# Antibody variants at a loop and strand site on human FcRn

A loop leucine sits at the centre of this site, where the antibody's heavy chain (HC) and light chain (LC) both reach it. It belongs to the Ig-like C1-type domain of the large subunit p51 of FcRn, the human IgG receptor. Every structure and outcome here is a computational prediction, with no laboratory measurement behind it.

Target sequence: PPSMRLKARPSSPGFSVLTCSAFSFYPPELQLRFLRNGLAAGTGQGDFGPNSDGSFHASSSLTVKSGDEHHYCCIVQHAGLAQPLRVE

Starting Fv: VH: QITLKESGPTLVKPTQTLTLTCTFSGFSRSDIVYAFSWIRQPPGKALEWLALIANTDKKENNPSLKSRLTVTKDTSKNQVVLTMTNMDPVDTATYYCARGSLWEGFGYWGQGTLVTVSS VL: DIQMTQSPSSLSTSVGDRVTITCRASQGIDIVVAWYQQKPGKAPKLLIYESTKLHSGVASRFSGSGSGTDFTFTISSLQPEDVATYFCQQTYDDPQTFGQGTKLEIK

Modelled complex:
């Protein structure tokens, strides 16, 4: 099962980038989705790759308005999880 | 299987406060994220979103209505409540509650209740 | 606020015809668009969410496409029961907003 993290950092004036990261998971199939206020948000820009121990890592990034970050969460779906997991 | 029903007064005088209750049944708590919205439709006009409250307790109000709106929920009673102050005849509309989730959008709507604002 | 401009405002066509309705968002909203059907005196019914995904129980003749600012809703072969008003909705940013609607009739 993946270890998860959601972080925000400033990008350009008035905007921040949210990054949802998944670590050390197998099998490699995994889906990351963003929600805003419990509803579907933008799809984000993703990254995915193998780790040296045969597990995988993934991330997805979404640009949002500064000050709006707290309205977002990330949903992860993976075979190692009994149900989708919400990351805040 | 989830059903929603709006209840409250159907006639309100100008300046009074409207309180509408959305009662839901068949509710499944298995969804990890969902939200309730209040949406209104003046006769013959487009839908207008009023407010949202998520199962995470996040709330949003339509800024065009400023502080006139308060939305709350009581999950023990399966209710979401909208309070709208200082009603005016232009607020005459059918008021709906709706439930959405990541998986379905706003897939569950109440039948709506027409609220008329007049003397 | 994100404006959703819907076209056409009304449409009259024949059973079996292909129907196309469009929505244009005033700024990019990714795929965060839903389409609803509303019959007189009834609440809206969700047909399409996330631009292309068919809601459970919705007939396969309904479809959607688009991303960014330009979105299309299609009925591949119009049926008598499809007479209704159709709306798009964005939930990308607050306030959520709806298109003004397209009234669909049969000749």
């Amino acid at each position: 099962p993946p270890s998860m993290r959601l972080k925000a950092r400033p990008s350009s004036p008035g905007f921040s980038v949210l990054t949802c990261s998944a670590f050390s998971f197998y099998p490699p199939e995994l889906q990351l989705r963003f929600l805003r206020n419990g509803l579907a948000a933008g799809t984000g820009q993703g990254d995915f790759g193998p780790n040296s121990d045969g597990s995988f890592h993934a991330s997805s990034s979404l640009t949002v308005k500064s000050g709006d970050e707290h309205h977002y969460c990330c949903i992860v779906q993976h075979a190692g999880l009994a149900q989708p997991l919400r990351v805040e | 299987q989830i059903t929603l029903k709006e209840s409250g007064p159907t006639l309100v005088k100008p300046t009074q406060t409207l309180t509408l209750t959305c009662t839901f049944s068949g509710f499944s708590r298995s969804d990890i994220v969902y939200a309730f919205s209040w949406i209104r439709q003046p006769p013959g006009k487009a839908l207008e979103w009023l407010a949202l409250i998520a199962n995470t307790d996040k709330k949003e109000n339509n800024p065009s209505l400023k502080s006139r709106l308060t939305v709350t929920k009581d999950t023990s009673k399966n209710q979401v409540v909208l309070t709208m102050t200082n009603m005016d005849p232009v607020d005459t509309a059918t008021y709906y509650c709706a439930r959405g989730s990541l998986w379905e959008g706003f897939g569950y709507w109440g039948q709506g209740t027409l609220v008329t604002v007049s003397s | 606020d994100i404006q959703m401009t819907q076209s056409p405002s009304s449409l009259s066509t024949s059973v079996g015809d292909r129907v196309t309705i469009t929505c244009r968002a005033s700024q990019g909203i990714d795929i965060v668009v839903a389409w609803y059907q509303q019959k007189p005196g009834k609440a809206p019914k969700l047909l399409i969410y996330e631009s292309t995904k068919l809601h459970s129980g919705v007939a396969s003749r309904f479809s959607g496409s688009g991303s960014g600012t330009d979105f299309t809703f299609t009925i591949s072969s119009l049926q008598p029961e499809d007479v209704a008003t159709y709306f798009c909705q964005q939930t990308y940013d607050d306030p959520q907003t709806f298109g003004q609607g397209t009234k669909l009739e049969i000749k």

Numbering runs sequentially along each chain and follows no antibody scheme. Binder residues carry HC or LC; residues without a chain label are the target's.

That leucine, L39, starts among HC L52, HC F106 and LC T91. CDR-H1 and CDR-H3 cover a hydrophobic patch formed by L35, I75 and P84, while acidic LC side chains pair with R33, R36 and K65. Each variant is built on and compared with the working design, the best so far.

## CDR-H2 beside N37 and H71

HC A to H at position 54 ranks far lower than the starting design and is dropped. The alanine only grazes N37, and the variant has no reliable modelled pose. An imidazole ring may need more room than this spot offers, though no contacts confirm that.

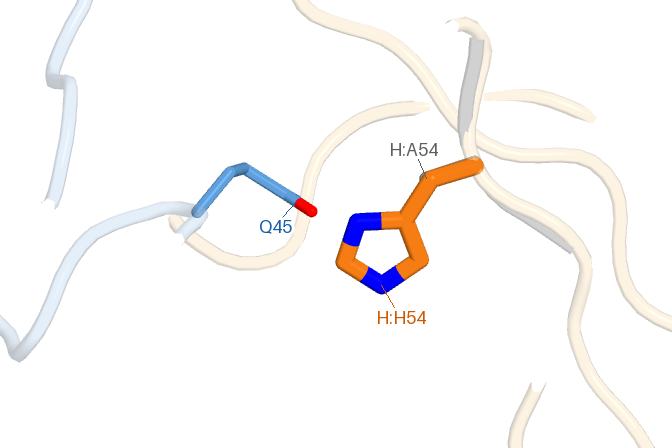
HC A to H at position 54, with the old binder laid onto the new pose, shows the old side chain in gray, the new in orange and target Q45 in blue. Only one of the repeated predictions is pictured each time, with dashes for its possible hydrogen bonds; the text follows the consensus of the predictions, so the two can differ.

HC E to N at position 60, with HC W to V at position 103, is predicted to destabilize the complex. HC E60 lies against H71 and hydrogen bonds to it, while HC W103 covers Q77 and P84. Both replacements are shorter, but the variant cannot be placed with confidence and neither can be singled out. Neither is kept.

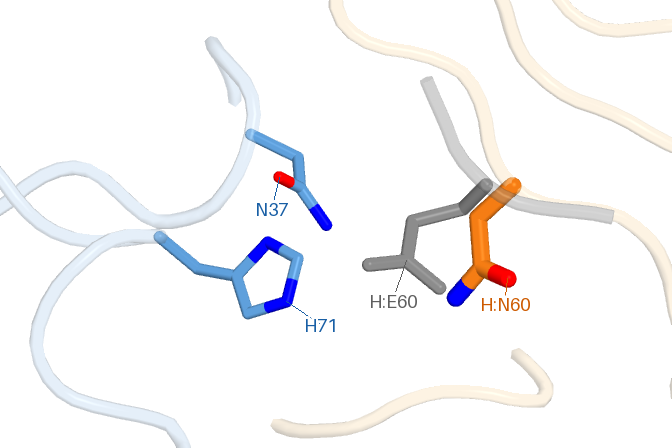
HC E to N at position 60 appears with target N37 and H71.

HC K to S at position 58 scores slightly above the start and becomes the working design. The lysine's hydrogen bond to the H70 backbone gives way to faint serine contacts with N37, H70 and H71. Removing a long, positive side chain from a site rich in basic residues may be worth more than that bond.

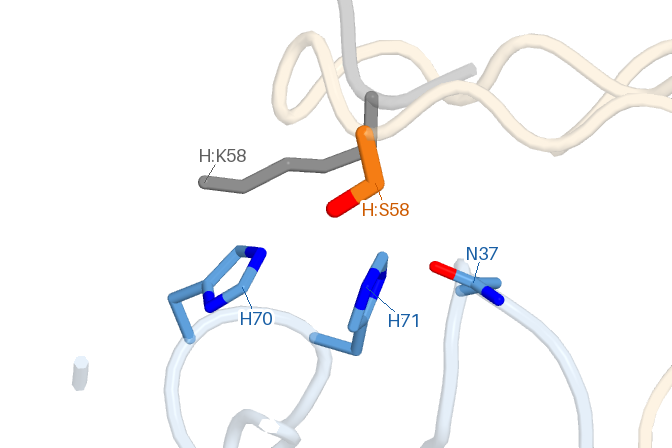
HC K to S at position 58 appears with target N37, H70 and H71.

## The L35 and I75 patch and the LC rim

HC L to F at position 102 leaves the ranking about the same and is not adopted. In CDR-H3, the leucine rests on I75, whereas the larger ring also reaches L35 and P84. Elsewhere, HC E60 gains a salt bridge to R36 and LC D93 loses its bridge to K65, so gains and losses may cancel.

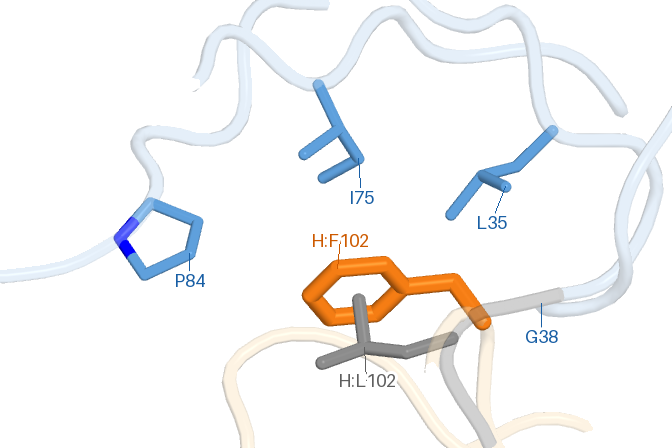
HC L to F at position 102 is drawn with target L35, G38, I75 and P84.

With LC D to Q at both positions 30 and 93, the antibody is predicted to bind more weakly, so both aspartates stay. LC D30 in CDR-L1 lies against G42 and T43, hydrogen bonding to the threonine's side chain and backbone; glutamine retains only the backbone bond. In CDR-L3, LC Q93 cannot form the salt bridge to K65. Either loss could explain the result.

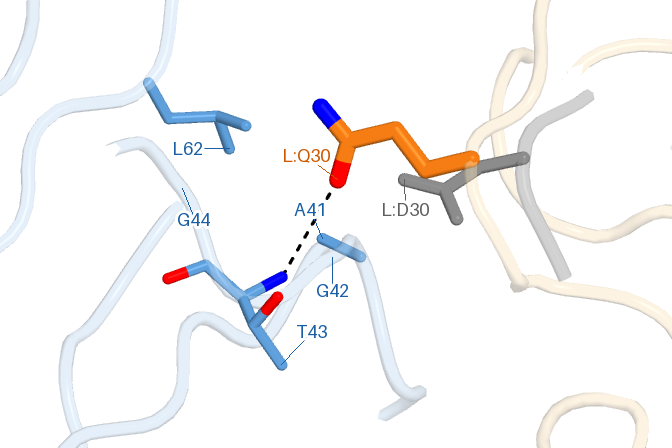
LC D to Q at position 30 is drawn with target A41, G42, T43, G44 and L62.

Pairing HC L to F at position 102 with LC T to S at position 91 scores about level with the working design, which stands. HC F102 extends from I75 to L35 and P84, and its backbone hydrogen bonds to R33. LC S91, lacking threonine's methyl group, largely lets go of L39, and HC E60 loses H71.

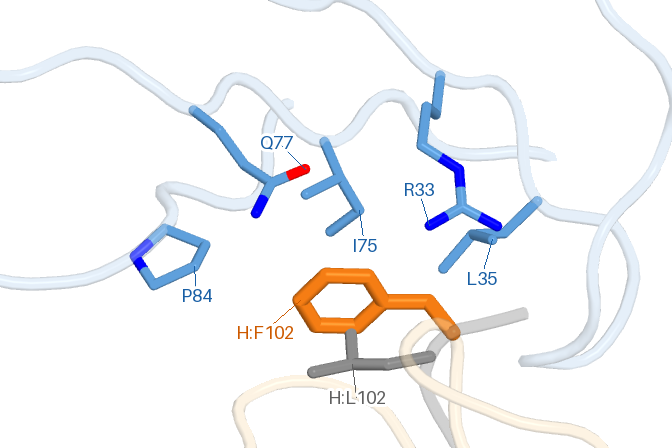
HC L to F at position 102 is shown with target R33, L35, I75, Q77 and P84.

HC V to I at position 33 together with HC L to F at position 102 ranks slightly higher, and both are carried forward. In CDR-H1, isoleucine keeps valine's contacts with L35, G38 and R86 and adds C73. The phenylalanine lies on R33, L35 and A40 instead of I75. Since it makes little difference alone, the extra carbon of HC I33 probably contributes, by itself or in concert with the ring.

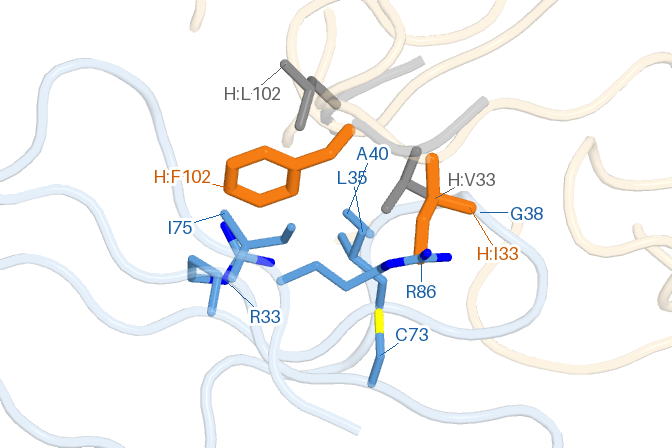
HC V to I at position 33 and L to F at position 102 appear with target R33, L35, G38, A40, C73, I75 and R86.

HC R to Q at position 29, combined with HC F to L at position 102, scores below the working design and is set aside. Neither residue at HC position 29 holds a lasting target contact. Leucine keeps R33 and L35 but loses A40, while HC I33 trades G38 and R86 for I75. HC I33 may work best alongside the ring, though an indirect effect of losing the arginine is also possible.

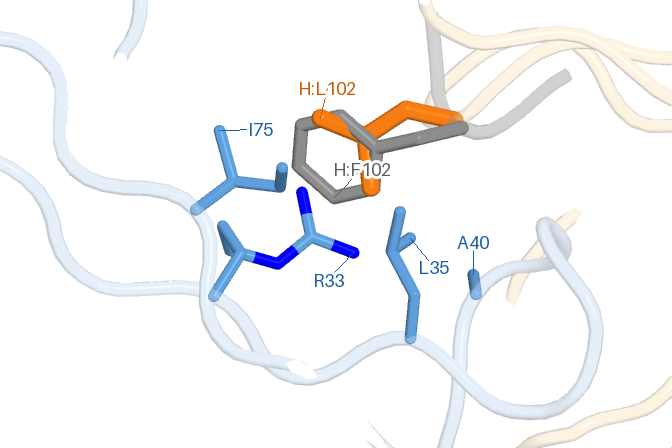
HC F to L at position 102 is shown with target R33, L35, A40 and I75.

## CDR-H3 near Q77 and CDR-L3 near R36

HC W to E at position 103 with HC F to Y at position 106 has little effect on predicted binding, and the pair is not kept. Tryptophan's spread over I75, Q77 and P84 shrinks to a glutamate hydrogen bond with Q77, while HC Y106 still rests on L39. HC I33 and HC F102 pick up I75, which may compensate.

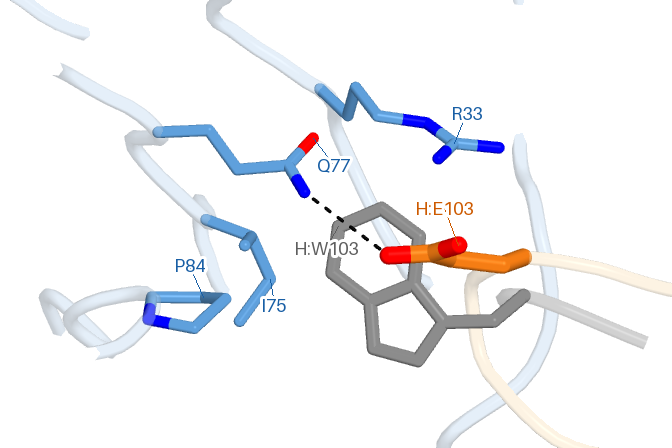
HC W to E at position 103 appears with target R33, I75, Q77 and P84.

HC W to E at position 103 with LC Q to L at position 96 is predicted to destabilize the complex and is dropped. The glutamate exchanges tryptophan's packing for a salt bridge to R33 and a hydrogen bond to Q77, while HC F102 leaves R33 and A40. LC position 96 only brushes L39 with either side chain, so its contacts explain little.

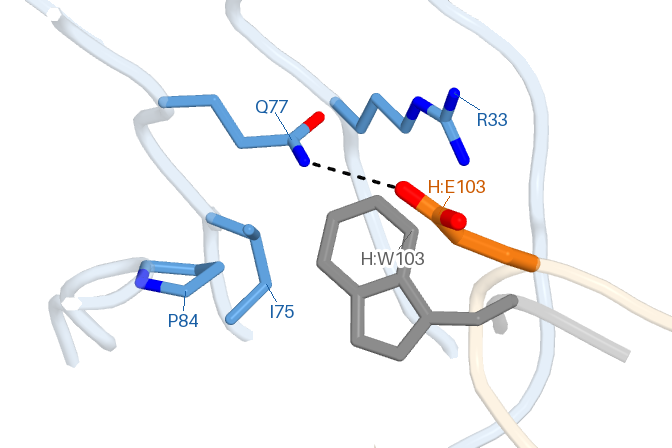
HC W to E at position 103 is drawn with target R33, I75, Q77 and P84.

LC D to E at position 94 ranks about even, leaving the working design unchanged. The longer acid keeps the salt bridge to R36, lies along that arginine and hydrogen bonds to N37. Losses elsewhere, including LC T91 against L39, may offset these additions.

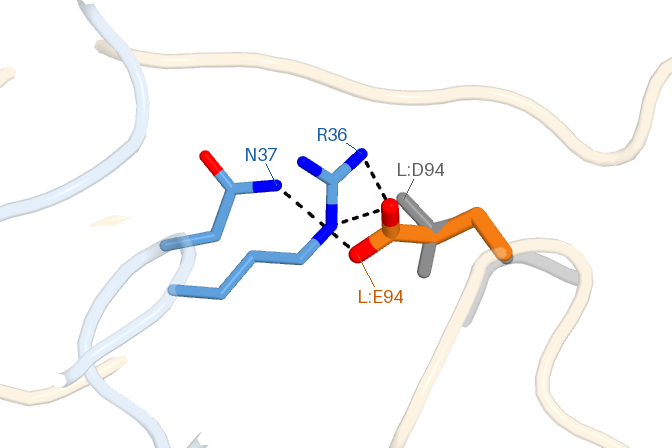
LC D to E at position 94 is shown with target R36 and N37.

On its own, HC W to E at position 103 scores about the same and is not adopted. The tryptophan's contacts with I75, Q77 and P84 vanish, and glutamate finds no stable partner. HC F102 moves onto I75 and P84, perhaps making the indole dispensable. This points to LC L96 as the liability in the earlier pair, at least alongside HC E103.

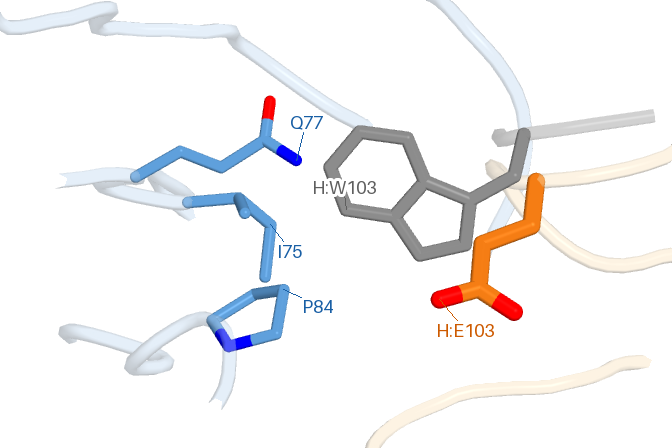
HC W to E at position 103 appears with target I75, Q77 and P84.

## Around the N37 to L39 loop

Predicted binding hardly changes with HC A to S at position 35, so alanine stays. This CDR-H1 residue goes from skimming N37 to hydrogen bonding with its backbone. The bond may only repay the cost of taking a hydroxyl out of water.

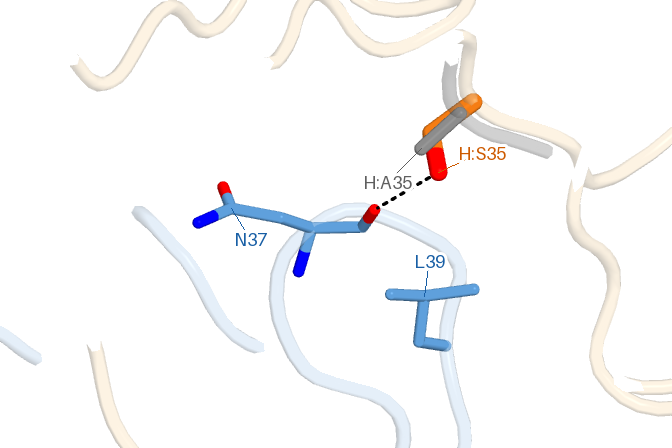
HC A to S at position 35 is drawn with target N37 and L39.

HC G to A at position 100 plus HC F to Y at position 102 ranks alongside the working design and is not taken forward. Glycine lightly meets G38 and L39, and alanine only L39. Tyrosine settles on I75 and P84 in place of R33, L35 and A40, suggesting that the patch accepts an aromatic ring in more than one place.

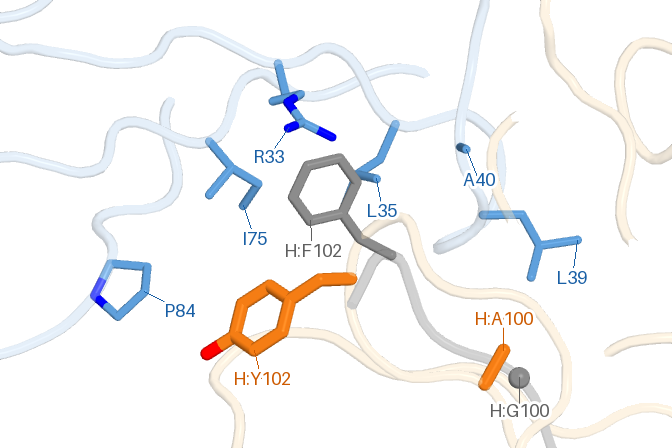
HC F to Y at position 102 and G to A at position 100 appear with target R33, L35, L39, A40, I75 and P84.

HC D to E at position 31 with HC A to V at position 35 is predicted to leave stability about the same, and neither is kept. Neither acid engages the target consistently. Valine presses against G38 and L39 where alanine merely grazes N37, but HC S58 and HC E60 lose their hydrogen bonds to H71, possibly an even exchange.

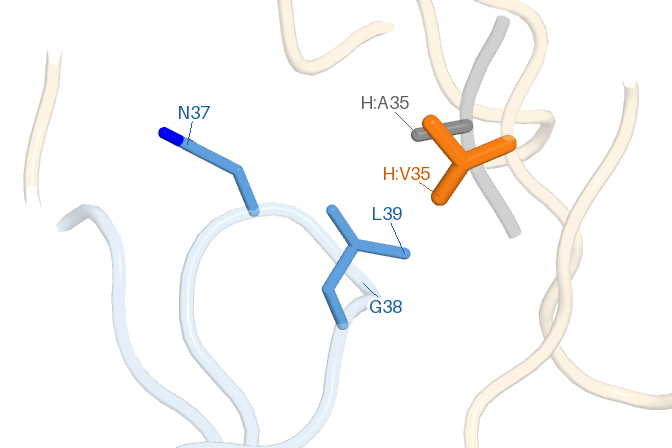
HC A to V at position 35 is shown with target N37, G38 and L39.

HC S to T at position 101 with LC Q to L at position 96 is predicted to bind far more weakly and is discarded. HC S101 has only glancing contact with G38 and L39, as LC Q96 does with L39, and the variant yields no dependable pose. LC L96 again falls under suspicion, though a branched threonine could also distort CDR-H3.

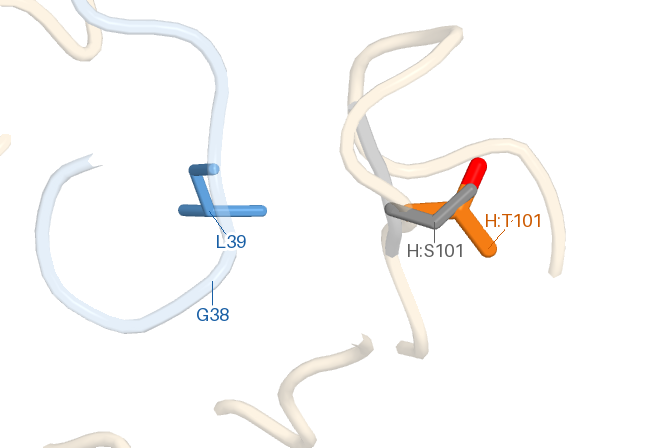
HC S to T at position 101 is drawn with target G38 and L39.

## R36 and the CDR-H3 tip

HC W to E at position 103 with LC D to S at position 94 is predicted to bind more tightly and becomes the working design. Glutamate gives up the contacts with I75, Q77 and P84, and serine retains only a light touch on R36 in place of a salt bridge. Because HC E103 alone is neutral, LC S94 appears to make the difference in this setting. R36 pairs with HC E60 and LC D93 in the new model, so removing a neighbouring acid may ease charge crowding. That would also fit the unchanged ranking with LC E94, which keeps the charge.

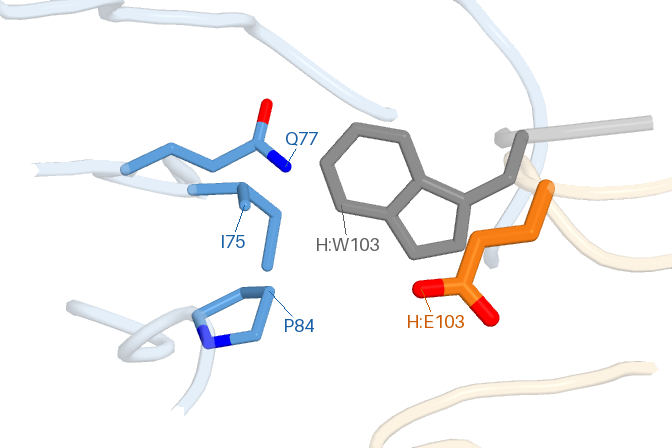
HC W to E at position 103 is shown with target I75, Q77 and P84.

HC E to V at position 60 with HC F to T at position 102 scores far below the working design and is rejected. HC E60 bridges to R36, hydrogen bonds to N37 and rests on H71, while HC F102 covers L35 and bonds backbone to backbone with G38. Valine cannot supply those polar interactions, and threonine offers much less hydrophobic surface. No trustworthy pose emerges, and either mutation could be responsible.

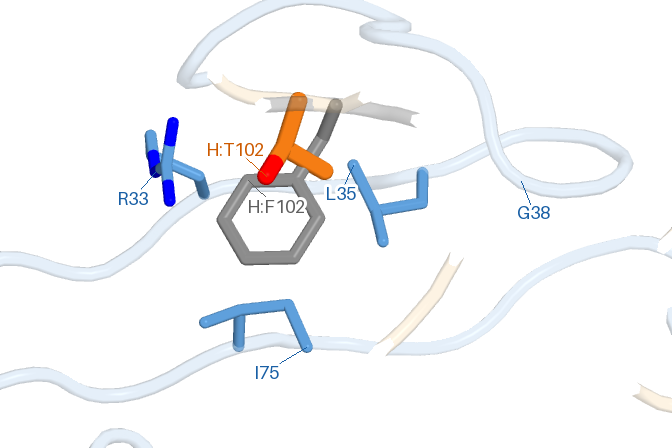
HC F to T at position 102 appears with target R33, L35, G38 and I75.

## The whole interface

The best design overall carries HC V to I at position 33, K to S at position 58, L to F at position 102 and W to E at position 103, plus LC D to S at position 94. It ranks far higher than the start, and its interface is predicted with moderate confidence.

Final Fv: VH: QITLKESGPTLVKPTQTLTLTCTFSGFSRSDIIYAFSWIRQPPGKALEWLALIANTDSKENNPSLKSRLTVTKDTSKNQVVLTMTNMDPVDTATYYCARGSFEEGFGYWGQGTLVTVSS VL: DIQMTQSPSSLSTSVGDRVTITCRASQGIDIVVAWYQQKPGKAPKLLIYESTKLHSGVASRFSGSGSGTDFTFTISSLQPEDVATYFCQQTYDSPQTFGQGTKLEIK

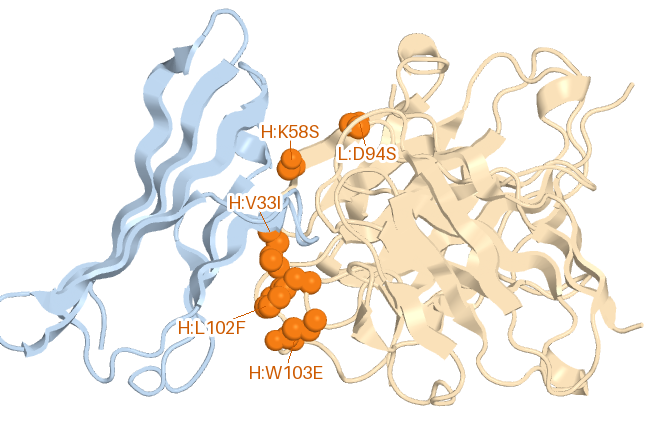
The whole final complex shows the target in pale blue and the binder in pale orange, with side chains that differ from the start as orange spheres.

The predictions favor hydrophobic cover across the centre of this site. HC I32 lies on I75, P84 and R86, HC I33 on N37, G38 and R86, and HC F102 on L35, with the last two favored as a pair. HC F106 and LC T91 hold L39, while LC V32 and LC Y92 continue along the loop to A41. HC position 103 does not need a large ring.

Around that centre, they favor short polar side chains and well-spaced acids. HC S58 hydrogen bonds to N37 and H71, and LC D30 to T43. HC E60 pairs with R36, LC D93 with R36 and K65, and LC E50 with R33. At LC position 94, serine is preferred to a further acid, at least with HC E103.

The predictions argue against histidine at HC position 54 and probably leucine at LC position 96, although the original residues hardly meet the target. They also suggest caution over threonine at HC positions 101 and 102 and over removing the acids at HC position 60 and LC positions 30 and 93, though that evidence comes only from paired mutations. An added contact often leaves the ranking unchanged here, so each is best weighed against what shifts elsewhere in the interface.